The target is a DUF1653 domain-containing protein from Microbacterium.

Target sequence: MSDPRFELRKATDSEWLVLDHKYTADDSRQTVACVYQVDAVEVDVVWMRDLPLANCYMSADDVLADVRRFYATPDRTTSPIAIPHRPPFATA

Starting nanobody (VHH), numbered sequentially along the chain: QVQLQESGGGLVQPGSSLRLSCAASGFTFSESLMHWVRQAPGKGPEWVSIIDPDGDYINYATSVKGRFSISRDNPSKTLYLQMNSLRPEDSAVYYCARLGRSRGSSNFLLRFEYRGQGTQVTVSS

The predicted pose of the binder on its target:
Amino acid sequence: MSDPRFELRKATDSEWLVLDHKYTADDSRQTVACVYQVDAVEVDVVWMRDLPLANCYMSADDVLADVRRFYATPDRTTSPIAIPHRPPFATA
Amino acid sequence: QVQLQESGGGLVQPGSSLRLSCAASGFTFSESLMHWVRQAPGKGPEWVSIIDPDGDYINYATSVKGRFSISRDNPSKTLYLQMNSLRPEDSAVYYCARLGRSRGSSNFLLRFEYRGQGTQVTVSS
Repeated sequence: MSDPRFELRKATDSEWLVLDHKYTADDSRQTVACVYQVDAVEVDVVWMRDLPLANCYMSADDVLADVRRFYATPDRTTSPIAIPHRPPFATA
Repeated sequence: QVQLQESGGGLVQPGSSLRLSCAASGFTFSESLMHWVRQAPGKGPEWVSIIDPDGDYINYATSVKGRFSISRDNPSKTLYLQMNSLRPEDSAVYYCARLGRSRGSSNFLLRFEYRGQGTQVTVSS
């Protein structure tokens, strides 16, 4: 196993970045999420990538674990399909 | 009493440039992740750009990459957004923000606890 794809990087005393190292730092797609400590047992997540994941977790480590789990789970179909997706922050 | 005050918006033609400024006070600006976020009429809020305290990590939404440039001046507690090659779809109220403590809100803009009043950018065809 080479380098991990996803990194949880602490940026401030209460904030982290979730980064996807499939992309370089100057690629818009590297920033997956920003995570902010709300209180001792809750973090909020702002997703820059449109993922079907929760917006609240108990810790920043749980956010990273959930991202890793999502990308580790094989799709029921393995063929790439052009599926319409919603842009980040678009209303349905 | 955290304050953020955006300025530099206006009405411009497509292809124009604008430079937004954000004056910060009431918190340690030099130790904060800073963001630009925008909200257009009839659309949900959209994250635009991020810069870390030292300027070592910078990133942009795909929709603005290559046209917008974020920067900061920590001594003057000022955040900037240089917007080049403006398009009608860039029309929005622009907010500077940091993530703050929120109370489980589902509204994206409310998670940016210390957002300012915003500055209007209108790009007319």

All structures and binding outcomes here are computed predictions, not assay results.

## Candidate 1: I50E

In the I50E variant, predicted binding is far weaker than in the starting design, which remains the reference. Ile50 in CDR2 only grazes target Leu17 and Cys34, and the variant has no reliable bound pose. A charge is probably costly beside these nonpolar side chains.

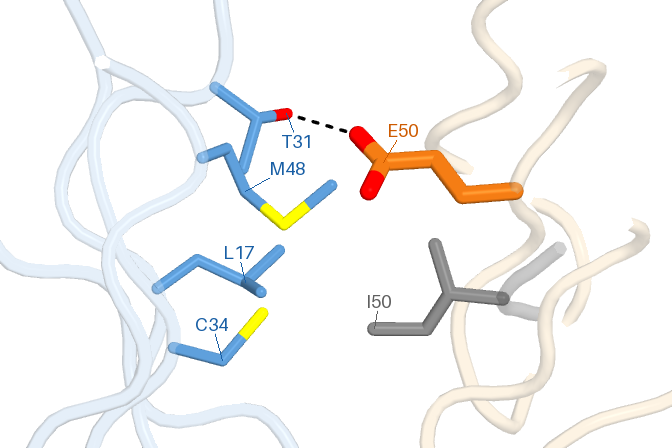
I50E near target Leu17, Cys34 and Met48, with the old side chain gray, the new one orange and target residues blue. Here and below, any dashes link polar atoms that lie close in one sampled model; the description keeps to bonds found in a majority of the models.

## Candidate 2: G104R+F108W

Introducing G104R+F108W gives a predicted decline in binding. In CDR3, Gly104 has no persistent target contact, while Phe108 rests against target Val46. The variant cannot be placed with confidence. Reduced loop flexibility or added bulk could be responsible, but the replacements are not tested separately.

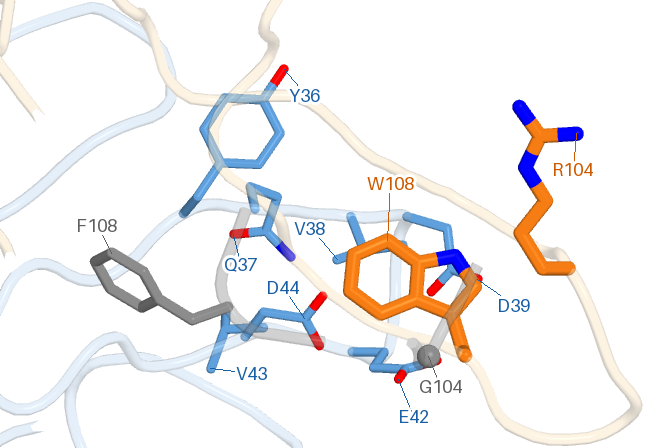
G104R+F108W laid onto the reference pose, with target Tyr36, Val38, Glu42 and Asp44.

## Candidate 3: Y57N

Y57N is expected to weaken binding greatly. Tyr57 in CDR2 lies against target Leu17 and Leu19 and hydrogen-bonds to target Thr31. Asparagine, which yields no dependable complex, is polar but probably too short to cover the leucines or reach the same partner.

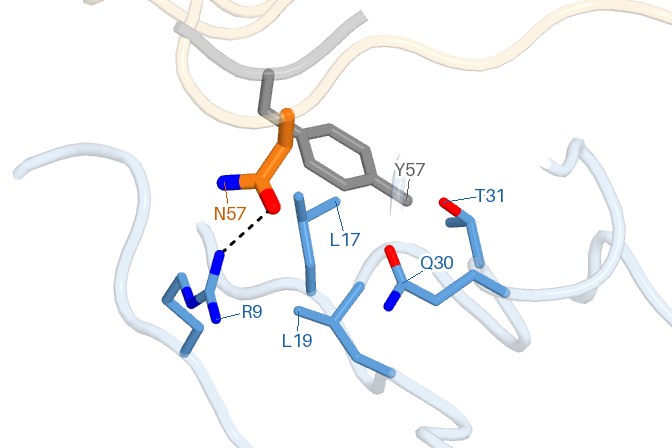
Y57N with target Leu17, Leu19 and Thr31.

## Candidate 4: L99R

Where L99R is made, predicted affinity falls. Leu99 in CDR3 sits on a largely hydrophobic patch formed by target Cys34, Tyr36 and Val46. The arginine's contacts are uncertain, but a long, charged side chain plausibly fits this patch less well than a compact, nonpolar one.

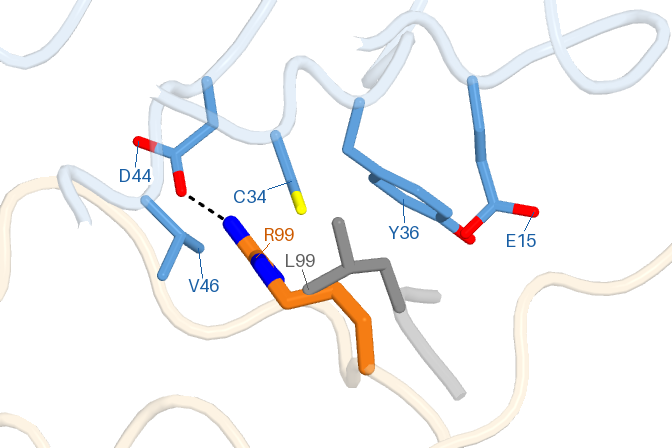
L99R with target Cys34, Tyr36 and Val46.

## Candidate 5: Y57L+R103Y

The Y57L+R103Y variant is modelled to bind far more weakly than the reference. Its pose is unresolved. Binder Arg103 has no stable target contact to lose, so suspicion falls on position 57, where leucine keeps hydrophobicity but cannot supply a side-chain hydrogen bond to target Thr31. A cost from R103Y is not excluded.

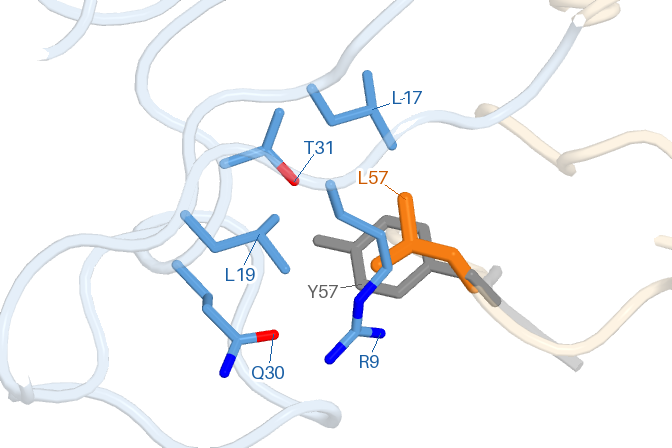
Y57L with target Leu17, Leu19 and Thr31.

## Candidate 6: N59S+L99Y

Introducing N59S+L99Y lowers predicted binding. Asn59 in CDR2 contacts target Ser28 and hydrogen-bonds to target Thr31 and the Asp27 backbone. Serine may be too short for these bonds, and tyrosine may crowd the patch that binder Leu99 occupies. No trustworthy pose is available to distinguish these explanations.

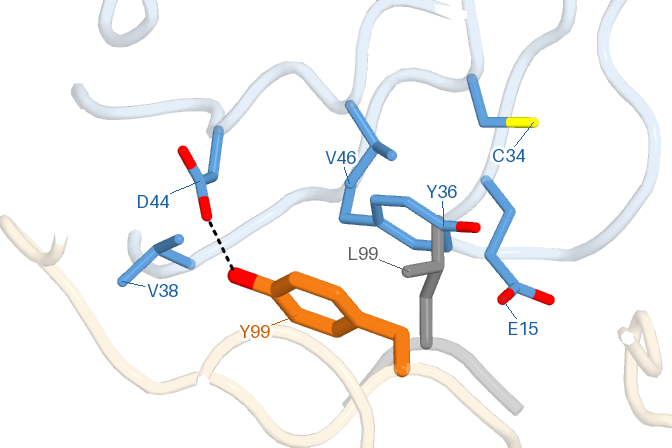
L99Y with target Cys34, Tyr36 and Val46.

## Candidate 7: P53W

The expectation is that P53W weakens binding severely. Pro53 in CDR2 rests on target Thr12, whereas the variant has no well-defined placement. Tryptophan is much larger and lacks proline's backbone constraint, so it may disturb both the local fit and the loop's shape.

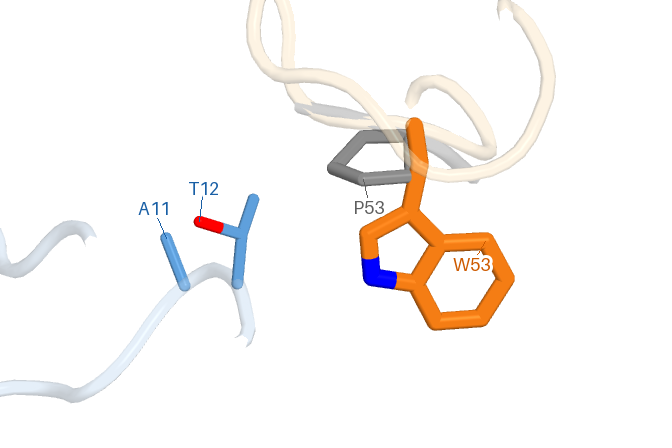
P53W laid onto the reference pose, with target Ala11 and Thr12.

## Candidate 8: Y57V

With Y57V, computed affinity drops sharply. No convincing complex emerges. Valine is nonpolar, like target Leu17 and Leu19, but lacks tyrosine's reach and its hydroxyl group. This single replacement suggests that hydrophobicity alone is insufficient at binder position 57.

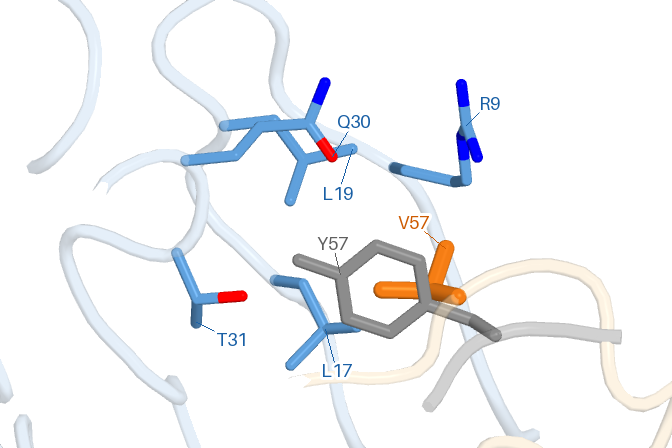
Y57V with target Leu17, Leu19 and Thr31.

## Candidate 9: N59H+G100V

In the N59H+G100V variant, predicted binding is much weaker than in the reference. Histidine may not reproduce the hydrogen bonds from binder Asn59 to target Asp27 and Thr31. Valine adds bulk where Gly100 in CDR3 just brushes target Tyr36. The pose is uncertain, and neither replacement can be singled out.

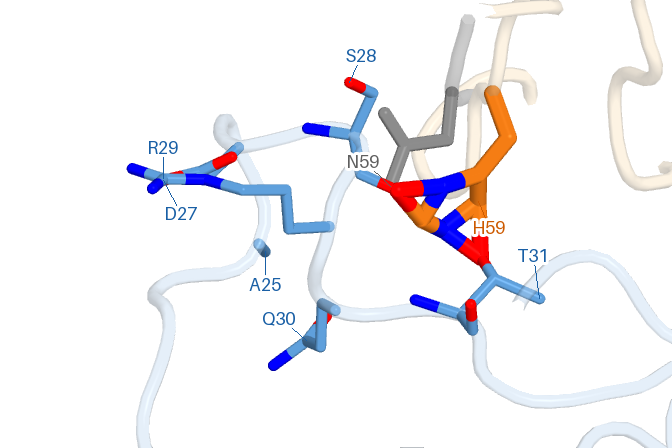
N59H with target Asp27, Ser28 and Thr31.

## Candidate 10: N59L

Introducing N59L produces a large decline in modelled binding. The variant is not reliably positioned. Leucine is close to asparagine in size, but its side chain cannot hydrogen-bond to target Asp27 or Thr31, which suggests that binder position 59 depends on polar chemistry.

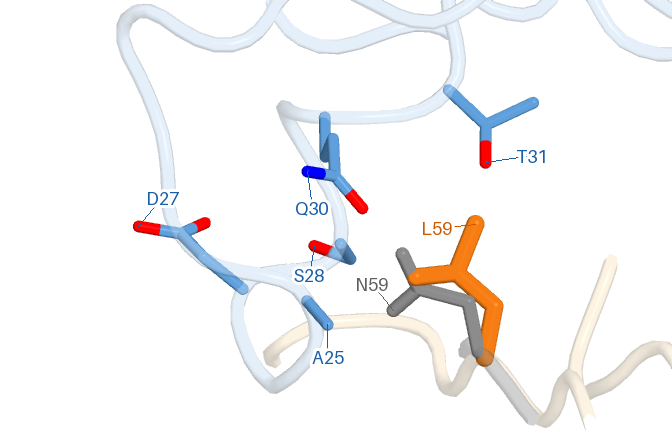
N59L with target Asp27, Ser28 and Thr31.

## Candidate 11: G100R+F108L

G100R+F108L is expected to weaken binding. Arginine puts a large side chain where binder Gly100 lightly meets target Tyr36, and leucine removes the aromatic ring resting on target Val46. Either could unsettle CDR3, although the new contacts cannot be assigned.

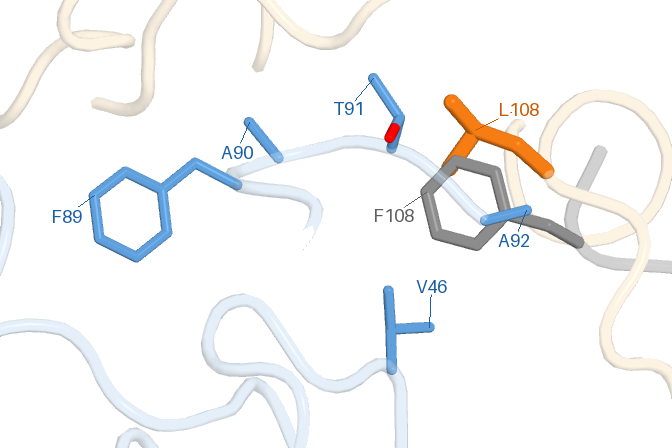
F108L with target Val46 and Phe89 to Ala92.

## Candidate 12: Y57S+F108N

Where Y57S+F108N is made, predicted affinity falls steeply. Smaller polar residues replace the binder's aromatic rings at target Leu17, Leu19 and Val46, and no secure pose results. Lost nonpolar packing is a likely cause, with the share of each replacement unknown.

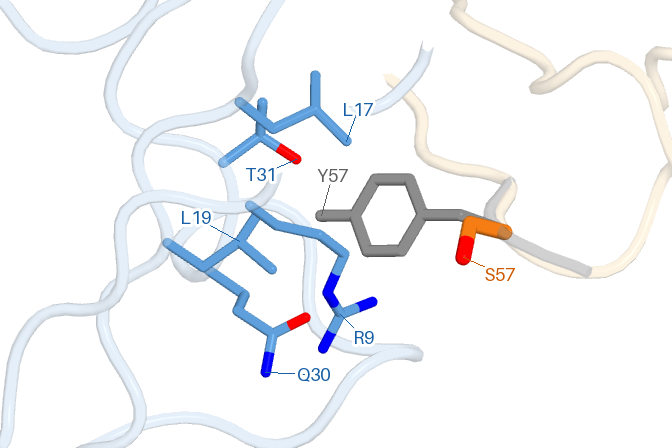
Y57S laid onto the reference pose, with target Leu17, Leu19 and Thr31.

## Candidate 13: L33P+Y57P

The L33P+Y57P variant is predicted to bind far more weakly than the reference, which is still the starting design. Leu33 in CDR1 normally lies against target Ala11 and Glu15. The prolines remove its side chain and that of binder Tyr57, and may also distort the backbone. The bound arrangement is undetermined.

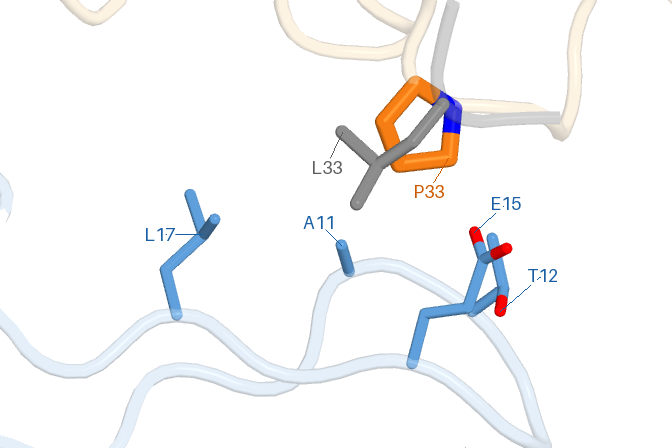
L33P with target Ala11, Thr12 and Glu15.

## Candidate 14: E31N

Introducing E31N gives a large improvement in predicted binding, and this candidate becomes the reference. Glu31 in CDR1 only skims target Thr12, whereas Asn31 sits against target Asp13 and hydrogen-bonds to it. A neutral amide probably relieves repulsion from this acidic residue while supplying a hydrogen-bond donor. Elsewhere, the backbone of binder Leu33 gains a hydrogen bond to target Glu15, and binder Phe108 gains contact with target Met48.

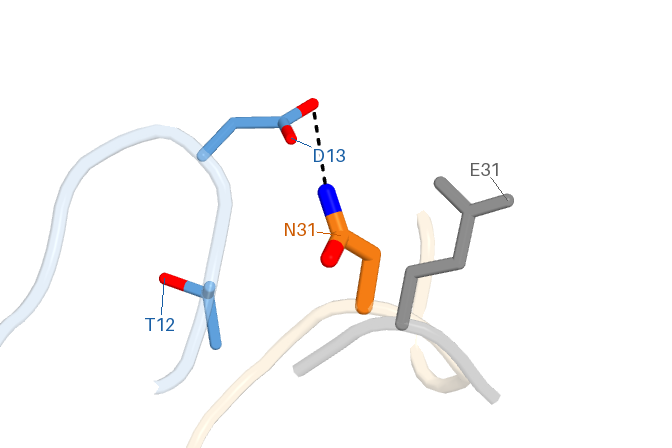
E31N with target Thr12 and Asp13.

## Candidate 15: N59T+S105F

N59T+S105F is expected to weaken binding relative to the E31N reference, which is kept. Binder Thr59 contacts target Ser28 and hydrogen-bonds to its backbone, but lacks asparagine's bonds to target Asp27 and Thr31. In CDR3, Ser105 grazes target Asn55, while Phe105 finds no lasting partner. Binder Phe112 also loses contact with target Val46. Losing the Asn59 bonds is a plausible cause, consistent with N59L, though S105F may contribute.

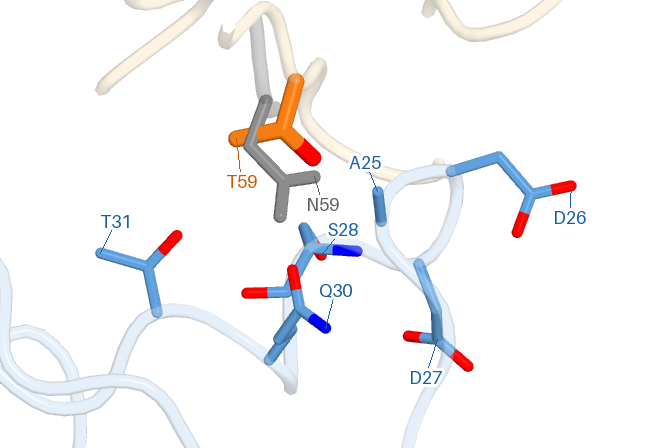
N59T with target Asp27, Ser28 and Thr31.

## Candidate 16: F112Y+E113P

With F112Y+E113P, computed affinity climbs, and both replacements join E31N in the reference. In CDR3, Tyr112 rests on target Val46 as phenylalanine does, and neither glutamate nor proline at position 113 holds a target contact.

The contact changes lie elsewhere. Binder His35 now meets target Cys34, the backbone of binder Thr62 hydrogen-bonds to target Ser28, and binder Arg101 forms a salt bridge with target Glu42. Binder Phe108 loses target Met48, and binder Arg111 loses a hydrogen bond to the target Val45 backbone. Proline may stiffen the loop's base, and removing a negative charge may suit this acidic target, but neither replacement can be credited alone.

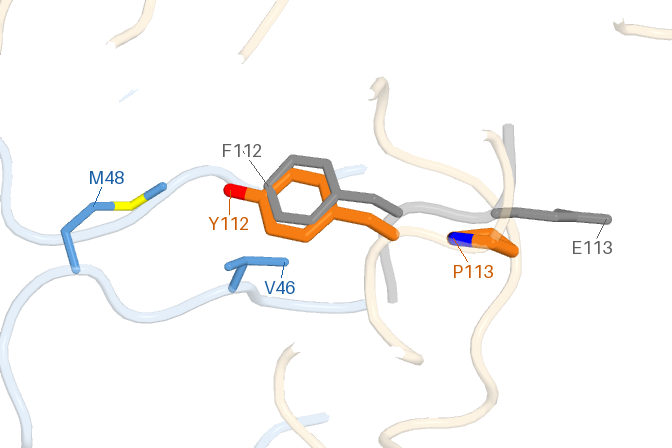
F112Y+E113P with target Val46 and Met48.

## Candidate 17: I58F

In the I58F variant, predicted binding is about as strong as in the reference, and the replacement is not carried forward. Either side chain at this CDR2 position makes only glancing contact with target Ala25, so the larger ring appears to add little. Binder Pro53 gains contact with target Ala11, while binder Asn31 loses its hydrogen bond to the target Asp13 backbone.

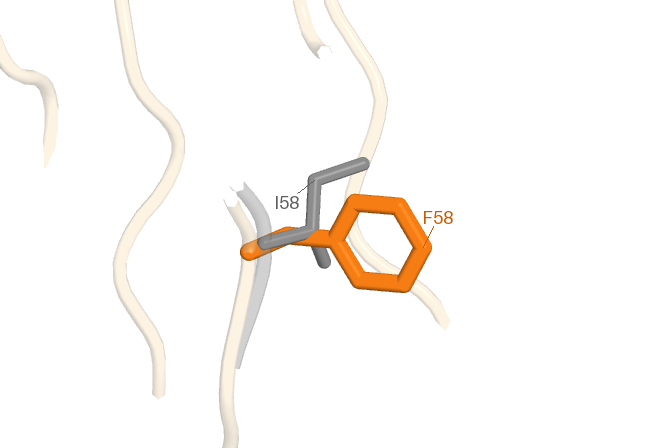
I58F, with no target residue close enough to be drawn.

## Final design

The best design is candidate 16, which carries E31N+F112Y+E113P and is predicted to bind far better than the starting design.

Final sequence: QVQLQESGGGLVQPGSSLRLSCAASGFTFSNSLMHWVRQAPGKGPEWVSIIDPDGDYINYATSVKGRFSISRDNPSKTLYLQMNSLRPEDSAVYYCARLGRSRGSSNFLLRYPYRGQGTQVTVSS

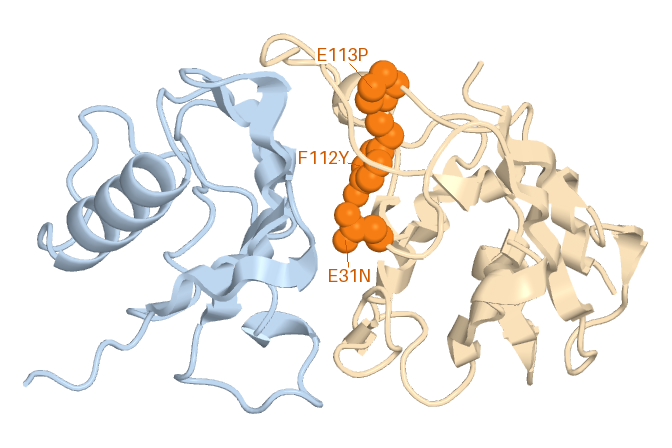
The final complex, with the target pale blue, the binder pale orange and the side chains that differ from the start as orange spheres.

## What the predictions favor

In CDR1, the predictions favor a neutral hydrogen-bonding residue, asparagine, over glutamate at position 31 beside target Asp13. This is the only gain traced to a single replacement. Nearby, binder Leu33 covers target Ala11 and Glu15.

In CDR2, they favor Tyr57, which combines ring packing against target Leu17 and Leu19 with hydrogen bonds to target Gln30 and Thr31 in the final model. They also favor Asn59, which bonds to target Thr31 and the Asp27 backbone. Every candidate that alters either position fares worse. Binder Ile50 and Pro53 are preferred to the alternatives tried, while position 58 tolerates phenylalanine.

In CDR3, they favor compact, nonpolar Leu99 against target Cys34, Tyr36 and Val46, with binder Phe108, Arg111 and Tyr112 also gathered around that valine. Polar contacts border this patch: binder Arg101 forms salt bridges with target Asp39 and Glu42, and the backbone of binder residues 102 to 104 bonds to target Asp44. No candidate tests these polar contacts individually.

The predictions argue against glutamate at binder position 50, tryptophan at 53, smaller nonaromatic residues at 57, a nonpolar residue at 59 and arginine at 99. Replacing binder Gly100 or Phe108 also appears unfavorable, although that evidence comes only from paired replacements.